# Tuning a nanobody against Cuscuta RPABC3

An arginine on one of the target's strands stood out in this site: the starting nanobody's CDR3 both hydrogen-bonded to it through the backbone and laid a side chain against it. The target was RPABC3, a subunit shared by RNA polymerases I, II and III, from Cuscuta sect. Cleistogrammica. All structures and binding effects here were computed, not measured.

Target sequence: MSNIVFDETFKIVGIDVDGKIYDKVSRIDAKGEDGITDMVLDINSEIYPVFVNKLYRMVLSRTLDLGGSDNHPEGKTISLADKFEYIMHGLLYKVAEESSKVAVYISFGGLQLKLCSAPLNMSKFKLDQRLFLLLRKI

Starting nanobody: QVQLVESGGGLVQAEGSLRLSCLVSGDVILTTSMGWYRQAPGKQREFVARIQDDGITDYADSVRGRFTISKDNSKKTLYLQMGSLQPEDTAVYYCRLNSIDIYWGQGTQVTVSS

Modelled complex:
């Protein structure tokens, strides 16, 4: 699956822990079920509220299609968008080393993602890459 | 539909070895990764090992160097080779498939005696 760059299940551990700046935006802190990945993500919580201790699948993908030889949506194929509840499109603008891990930073029109995990889990990210972030509740 | 069936668990002495298998049946549309998780009595399910569709592997620190994850796509089977087993590795081991949906097996018991 060359179009899917990252795929992990996260448990929400905090929401707006440093205070809320904007009424319609929440900053969530989440930990991956892999025990290795940490995520800090801004979301439009007016349209997509999330809850502490609940699990969400987060996928980062180059496209919304399933990729490869699948037919275009007009040809009745399954889109990633059909399987997820909340979608943002953004630009990866920073890659950094943090101890034994790699952090990537993506901006979705100003809403920020920081994603930090083991180097091999982060190997598909490239600076200046445009990515869709897809979320759904588990 | 899609089913995952684990096998290969059992009772083994400390420092022993086991090989777990996970057979995938059914039509899988999309696979991003497969992995092994485990749950010891009274604990939350925890990550053990993962193999991505391109072959990249990752391991929990507690098993790195002792366990090896692999897959055989022609047999639709995921493996976990477990070496240097310790009593702390005692758990039910679960196979997980990250497809368009997430699938879990029913688990296989591994018990490591002192």
């Amino acid at each position: 699956m060359s179009n899917i760059v990252f795929d992990e299940t996260f448990k929400i551990v905090g929401i707006d822990v440093d205070g809320k700046i904007y009424d319609k935006v929440s900053r969530i802190d989440a930990k991956g079920e892999d025990g290795i990945t940490d995520m800090v993500l801004d979301i439009n919580s007016e349209i997509y509220p999330v809850f502490v201790n609940k699990l969400y699948r987060m996928v980062l993908s180059r496209t919304l299609d399933l990729g490869g030889s699948d037919n275009h949506p007009e040809g009745k194929t399954i889109s990633l968008a059909d399987k997820f509840e909340y979608i943002m499109h953004g630009l990866l603008y920073k890659v950094a080393e943090e101890s034994s891990k790699v952090a990537v930073y993506i901006s979705f029109g100003g809403l920020q993602l920081k994603l930090c995990s083991a180097p091999l889990n982060m190997s598909k990210f490239k600076l200046d890459q445009r990515l869709f972030l897809l979320l759904r509740k588990i | 539909q899609v089913q995952l069936v684990e096998s290969g668990g059992g009772l083994v002495q400390a420092e022993g070895s086991l090989r777990l298998s996970c057979l995938v049946s059914g039509d899988v549309i999309l696979t991003t990764s497969m992995g092994w998780y485990r749950q010891a009595p009274g604990k939350q399910r925890e990550f053990v090992a993962r193999i991505q569709d391109d072959g990249i592997t990752d391991y929990a620190d507690s098993v790195r160097g002792r366990f090896t994850i692999s897959k055989d796509n022609s047999k639709k089977t995921l493996y976990l080779q477990m070496g240097s087993l310790q009593p702390e590795d005692t758990a039910v081991y679960y196979c997980r498939l990250n497809s368009i949906d997430i699938y879990w097996g029913q688990g296989t018991q591994v018990t490591v005696s002192s």

That arginine is target R57. Target residues are always labelled as such; the rest are the nanobody's, numbered sequentially rather than by an antibody scheme.

## 1. D58Q and I100P

In CDR2, D58 hydrogen-bonded to target N121. In CDR3, I100 touched target K83, and its backbone bonded to target R57 and R136. The predicted call on this pair was reduced binding.

Q58 kept its bond, and P100 reached target L80 but lost the bond to target R136. R50 also lost its salt bridge to target D34. Proline's constrained backbone may have suited the loop poorly.

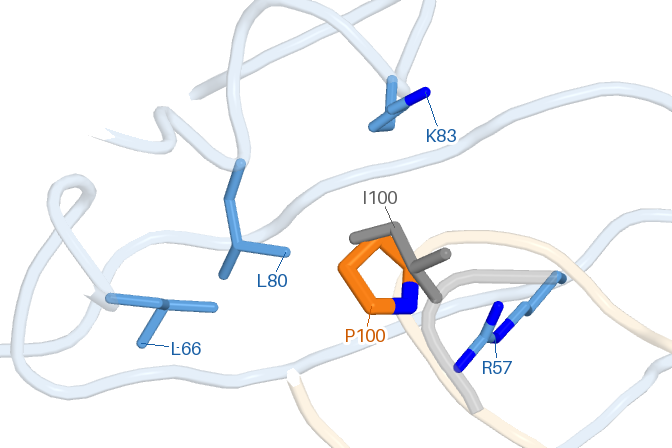
I100P near target R57, L66, L80 and K83, with the old side chain gray, the new one orange and target residues blue. In every panel, a dashed line is a polar contact in that particular model; the text follows the consensus of the predictions, so the two can differ.

## 2. T57R and D101G

T57 in CDR2 grazed target L120, while D101 in CDR3 formed a salt bridge with target R136. After both swaps, the nanobody was predicted to hold on more loosely than the parent sequence.

The new arginine remained peripheral, and G101 only brushed target R57. Losing the charge pair was a plausible cause, though neither swap was isolated.

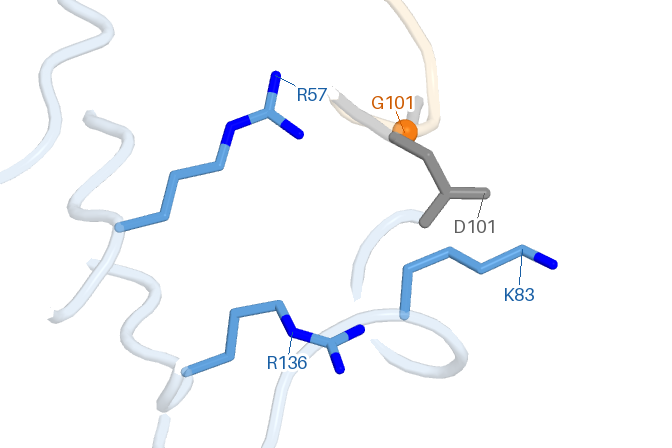
D101G with target R57, K83 and R136.

## 3. I29A

I29 in CDR1 made glancing contact with target I78. Engineered into the parent sequence, I29A loosened predicted binding.

A29 still skimmed that residue, L30 gained contact with it, and D58 sat near the like-charged target D34. The larger side chain may have helped shape CDR1, but the contacts gave no clear explanation.

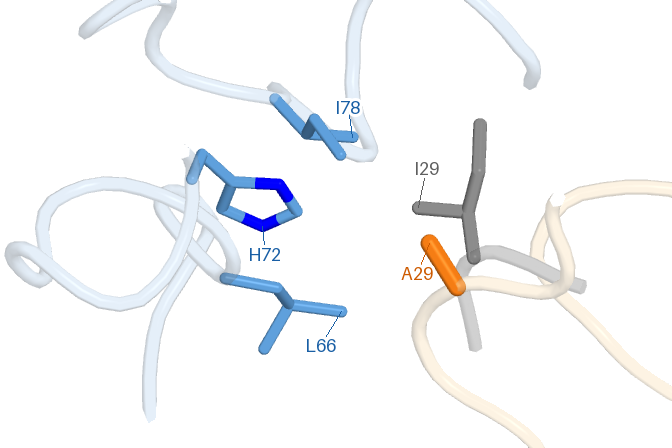
I29A with target L66, H72 and I78.

## 4. L30I and I102L

L30 in CDR1 rested against target M1 and L66, and I102 in CDR3 against target R57. The prediction for this mutant was enhanced binding, so it became the parent sequence.

I30 kept only target L66, L102 stayed on target R57, and D58 lay close to target D34. Both swaps changed branching while preserving hydrophobicity, so a better fit at either position was possible, though the contacts showed no obvious gain.

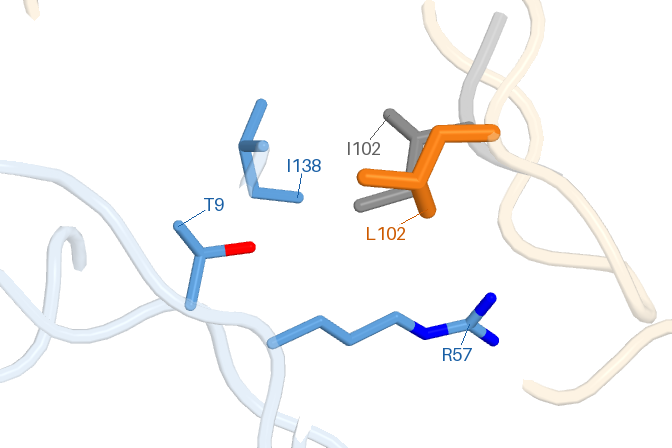
I102L with target T9, R57 and I138.

## 5. R50S and L102V

R50 in CDR2 formed salt bridges with target E8 and D34, while L102 leaned on target R57. With these swaps, the modelled grip was far looser than the parent sequence's.

S50 had no lasting contact, and V102 scarcely reached target T9 and R57. Removing a positive charge from an acidic patch probably hurt, as may the shorter reach of valine.

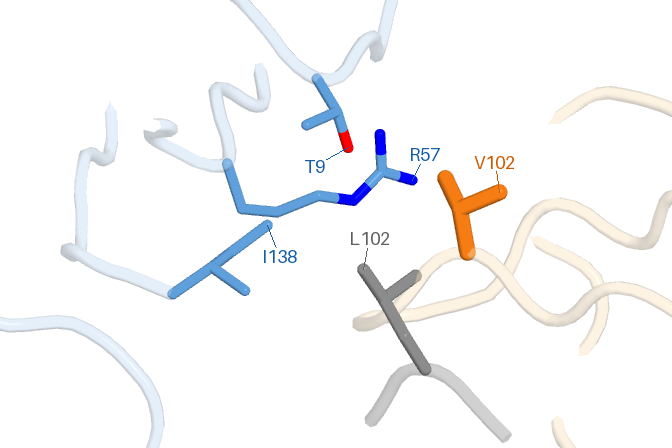
L102V with target T9, R57 and I138.

## 6. T32G and L102F

T32 in CDR1 sat against target I4 and D7, hydrogen-bonding to the latter, and L102 contacted target R57. Built into the parent sequence, the pair greatly weakened predicted binding.

No reliable bound arrangement emerged. Glycine may have removed useful packing, or phenylalanine may have crowded the target arginine.

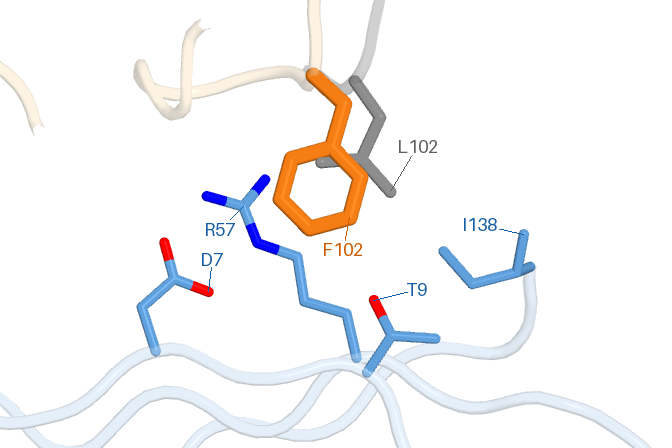
L102F with target D7, T9, R57 and I138.

## 7. I56Y and D101E

I56 in CDR2 lay on target L120, and D101 now paired with target K83 and R136. The computed verdict was sharply reduced binding.

Y56 and E101 kept those partners, but D54 lost its salt bridge to target K124. Either larger side chain might have shifted the interface, although the contacts hardly explained so large a drop.

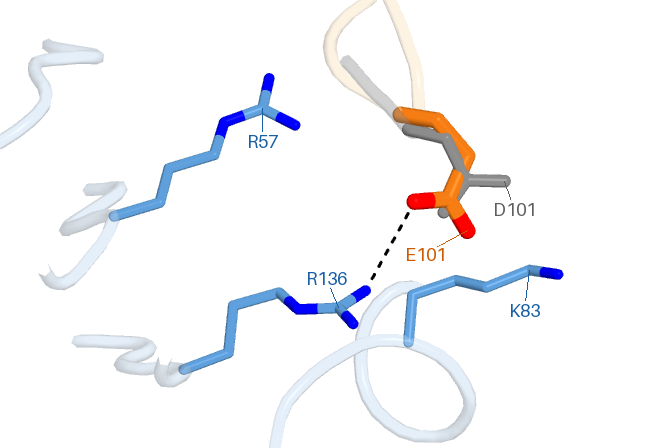
D101E with target R57, K83 and R136.

## 8. I56Q and R96I

I56 covered target L120, while R96 in CDR3 made a salt bridge with target E33. After these swaps, the nanobody was expected to hold on far more loosely than the parent sequence.

The mutant could not be placed with confidence. It made a hydrophobic contact residue polar and removed a complementary charge, and either could have been responsible.

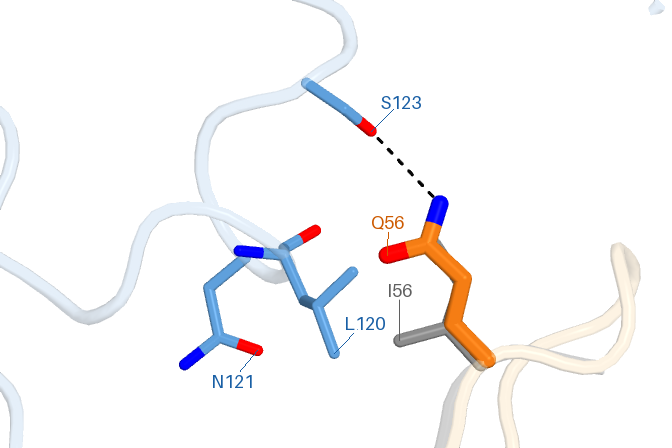
I56Q with target L120, N121 and S123.

## 9. N98Y

N98 in CDR3 hydrogen-bonded to target D7. Introduced alone, N98Y loosened predicted binding severely.

The binding geometry became uncertain, leaving no new contacts to interpret. A bulky ring probably could not fit where the small amide had made its bond.

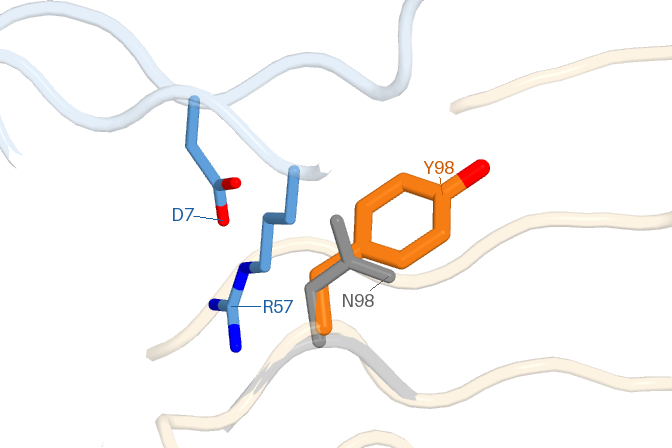
N98Y laid onto the earlier design's pose, with target D7 and R57.

## 10. I56L and D101W

I56 touched target L120, and D101 bridged target K83 and R136. The predicted call was much weaker binding.

L56 only grazed target L120 and S123, while W101 lay against target R136 without the salt bridges. Poorer packing, lost charge pairing or both likely contributed.

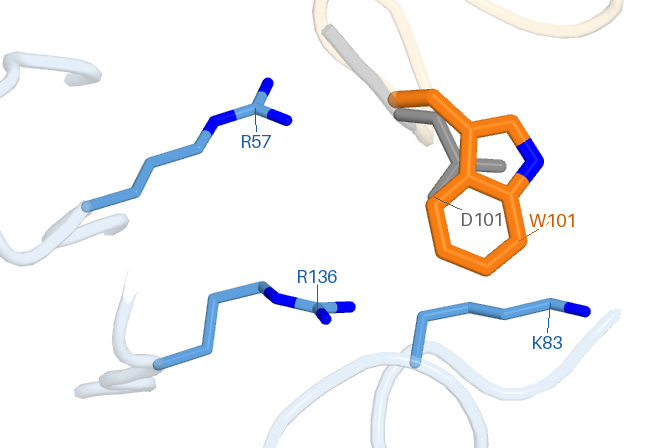
D101W with target R57, K83 and R136.

## 11. R50K and D58Q

R50 paired with target E8 and D34, while D58 held its negative charge near that same aspartate. After both swaps, the nanobody was predicted to hold on more tightly, and both were carried forward.

K50 kept only the bridge to target E8. Q58 rested on target D34 and hydrogen-bonded to it and to target N121, while R96 gained a bond to target T9. Replacing repulsion with a neutral hydrogen-bonding amide plausibly helped, but lysine's share could not be separated.

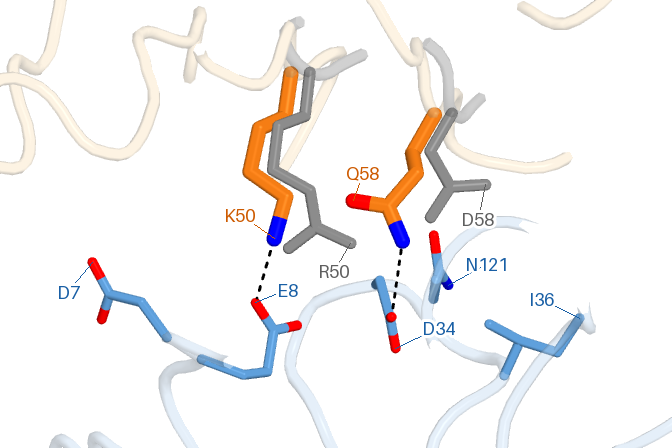
D58Q and R50K with target D7, E8, D34, I36 and N121.

## 12. T32D and D101E

T32 still touched target I4 and bonded to target D7, and D101 paired with target K83. Engineered into the new parent sequence, these swaps greatly loosened modelled binding.

D32 put a negative charge beside target D7, while E101 bridged target K83 and R136. Q52 switched from target N121 to target K124, D53 lost its bridge to target K124, and framework Y37 lost its bond to target E33. Repulsion was a likely factor, though D101E also appeared in mutant 7 and remained suspect.

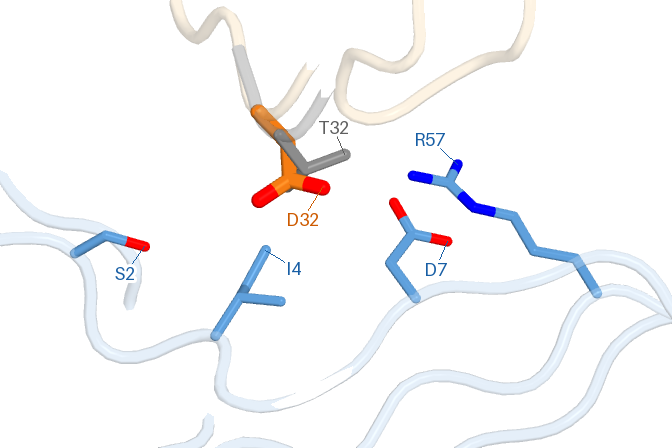
T32D with target S2, I4, D7 and R57.

## 13. I100P

I100 nestled against target L66, I78 and K83, with its backbone bonded to target R57. On its own, I100P was predicted to reduce binding.

P100 kept that bond and target I78, but traded target L66 and K83 for target L80. Q52 lost its bond to target N121. Proline apparently fitted this surface less well, which could also account for mutant 1.

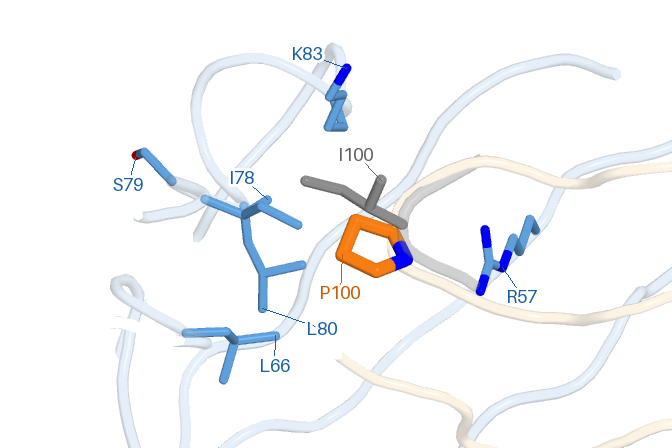
I100P with target R57, L66, I78, S79, L80 and K83.

## 14. D54W and S99Q

D54 in CDR2 now only brushed target K124, and the backbone of S99 in CDR3 bonded to target R57. After these swaps, the computed hold was far looser than the parent sequence's.

W54 leaned on target K124, and Q99 kept the backbone bond. However, Q52, D53 and R96 lost their polar links to target N121, K124 and T9, respectively. Added bulk in either loop may have displaced its neighbors.

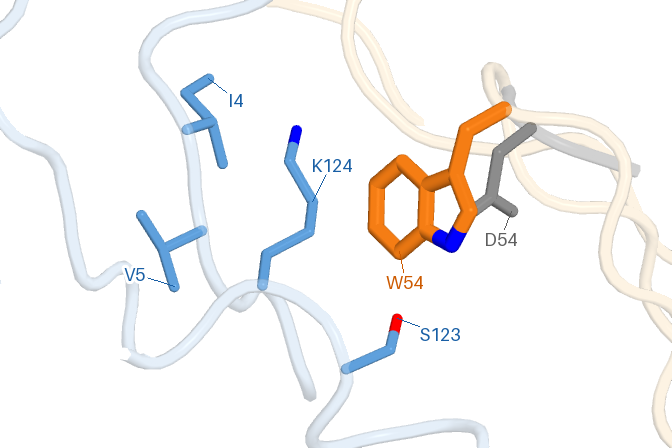
D54W with target I4, V5, S123 and K124.

## 15. T32I

T32 contacted target I4 and D7, with a hydrogen bond to the aspartate. Placed in the parent sequence, T32I tightened predicted binding and was kept.

I32 touched both residues without that bond. Q52 moved its bond from target N121 to target K124, framework F47 lost contact with target E33, and R96 lost its bond to target T9. Nonpolar packing seemingly mattered more here than the hydroxyl, consistent with the glycine and aspartate mutants.

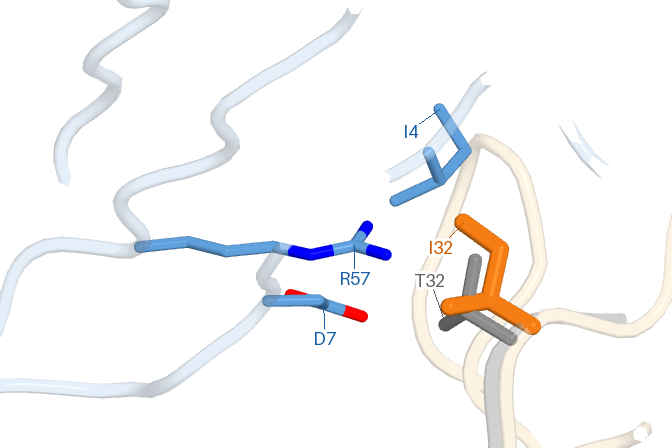
T32I with target I4, D7 and R57.

## 16. R96S and D101N

R96 formed a salt bridge with target E33, as D101 did with target K83 and R136. The predicted call was greatly reduced binding.

No trustworthy complex emerged. Both swaps neutralized charges that complemented the target, which probably left CDR3 poorly anchored.

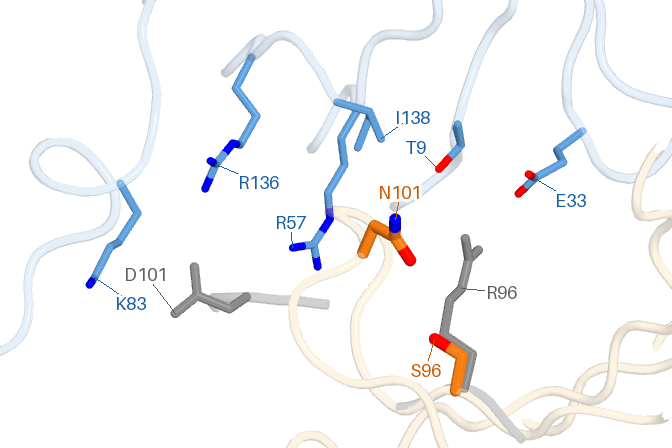
D101N and R96S laid onto the earlier design's pose, with target T9, E33, R57, K83, R136 and I138.

## What this target wants from a binder

The best design was mutant 15, carrying L30I, T32I, R50K, D58Q and I102L. It was predicted to bind far better than the start, with a confidently modelled interface.

Final sequence: QVQLVESGGGLVQAEGSLRLSCLVSGDVIITISMGWYRQAPGKQREFVAKIQDDGITQYADSVRGRFTISKDNSKKTLYLQMGSLQPEDTAVYYCRLNSIDLYWGQGTQVTVSS

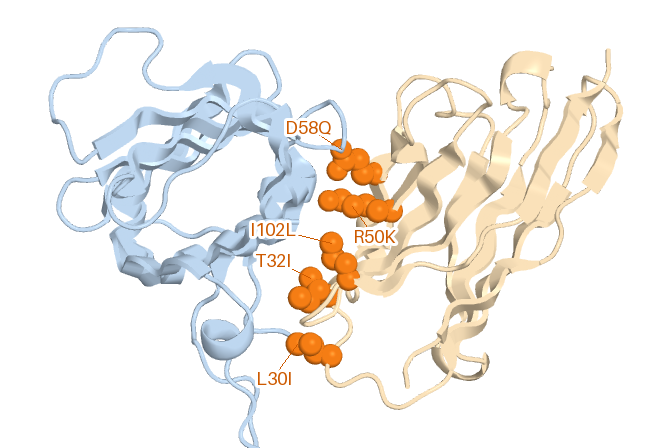
The final complex, with the target pale blue, the nanobody pale orange and side chains that differ from the start as orange spheres.

The predictions favored matching charges patch by patch: positive K50 and R96 facing target E8 and E33, and negative D101 facing target K83 and R136. D54 and Q52 engaged target K124. Near the target's aspartates, neutral amides were favored, with Q58 at target D34 and N121, and N98 at target D7. Framework Y37 and F47 added contact with target E33 and D34.

Elsewhere they favored branched aliphatic side chains: I29 on target I78, I30 and I100 on target L66, I32 on target I4 and D7, and I56 on target L120. Target R57 was held by L102 and the backbone of S99 and I100.

Single swaps argued against alanine at nanobody position 29, tyrosine at 98 and proline at 100. Less directly, paired swaps argued against removing the charges at 50, 96 or 101, placing acids beside target D7 or D34, and adding aromatic bulk at 54, 56, 101 or 102.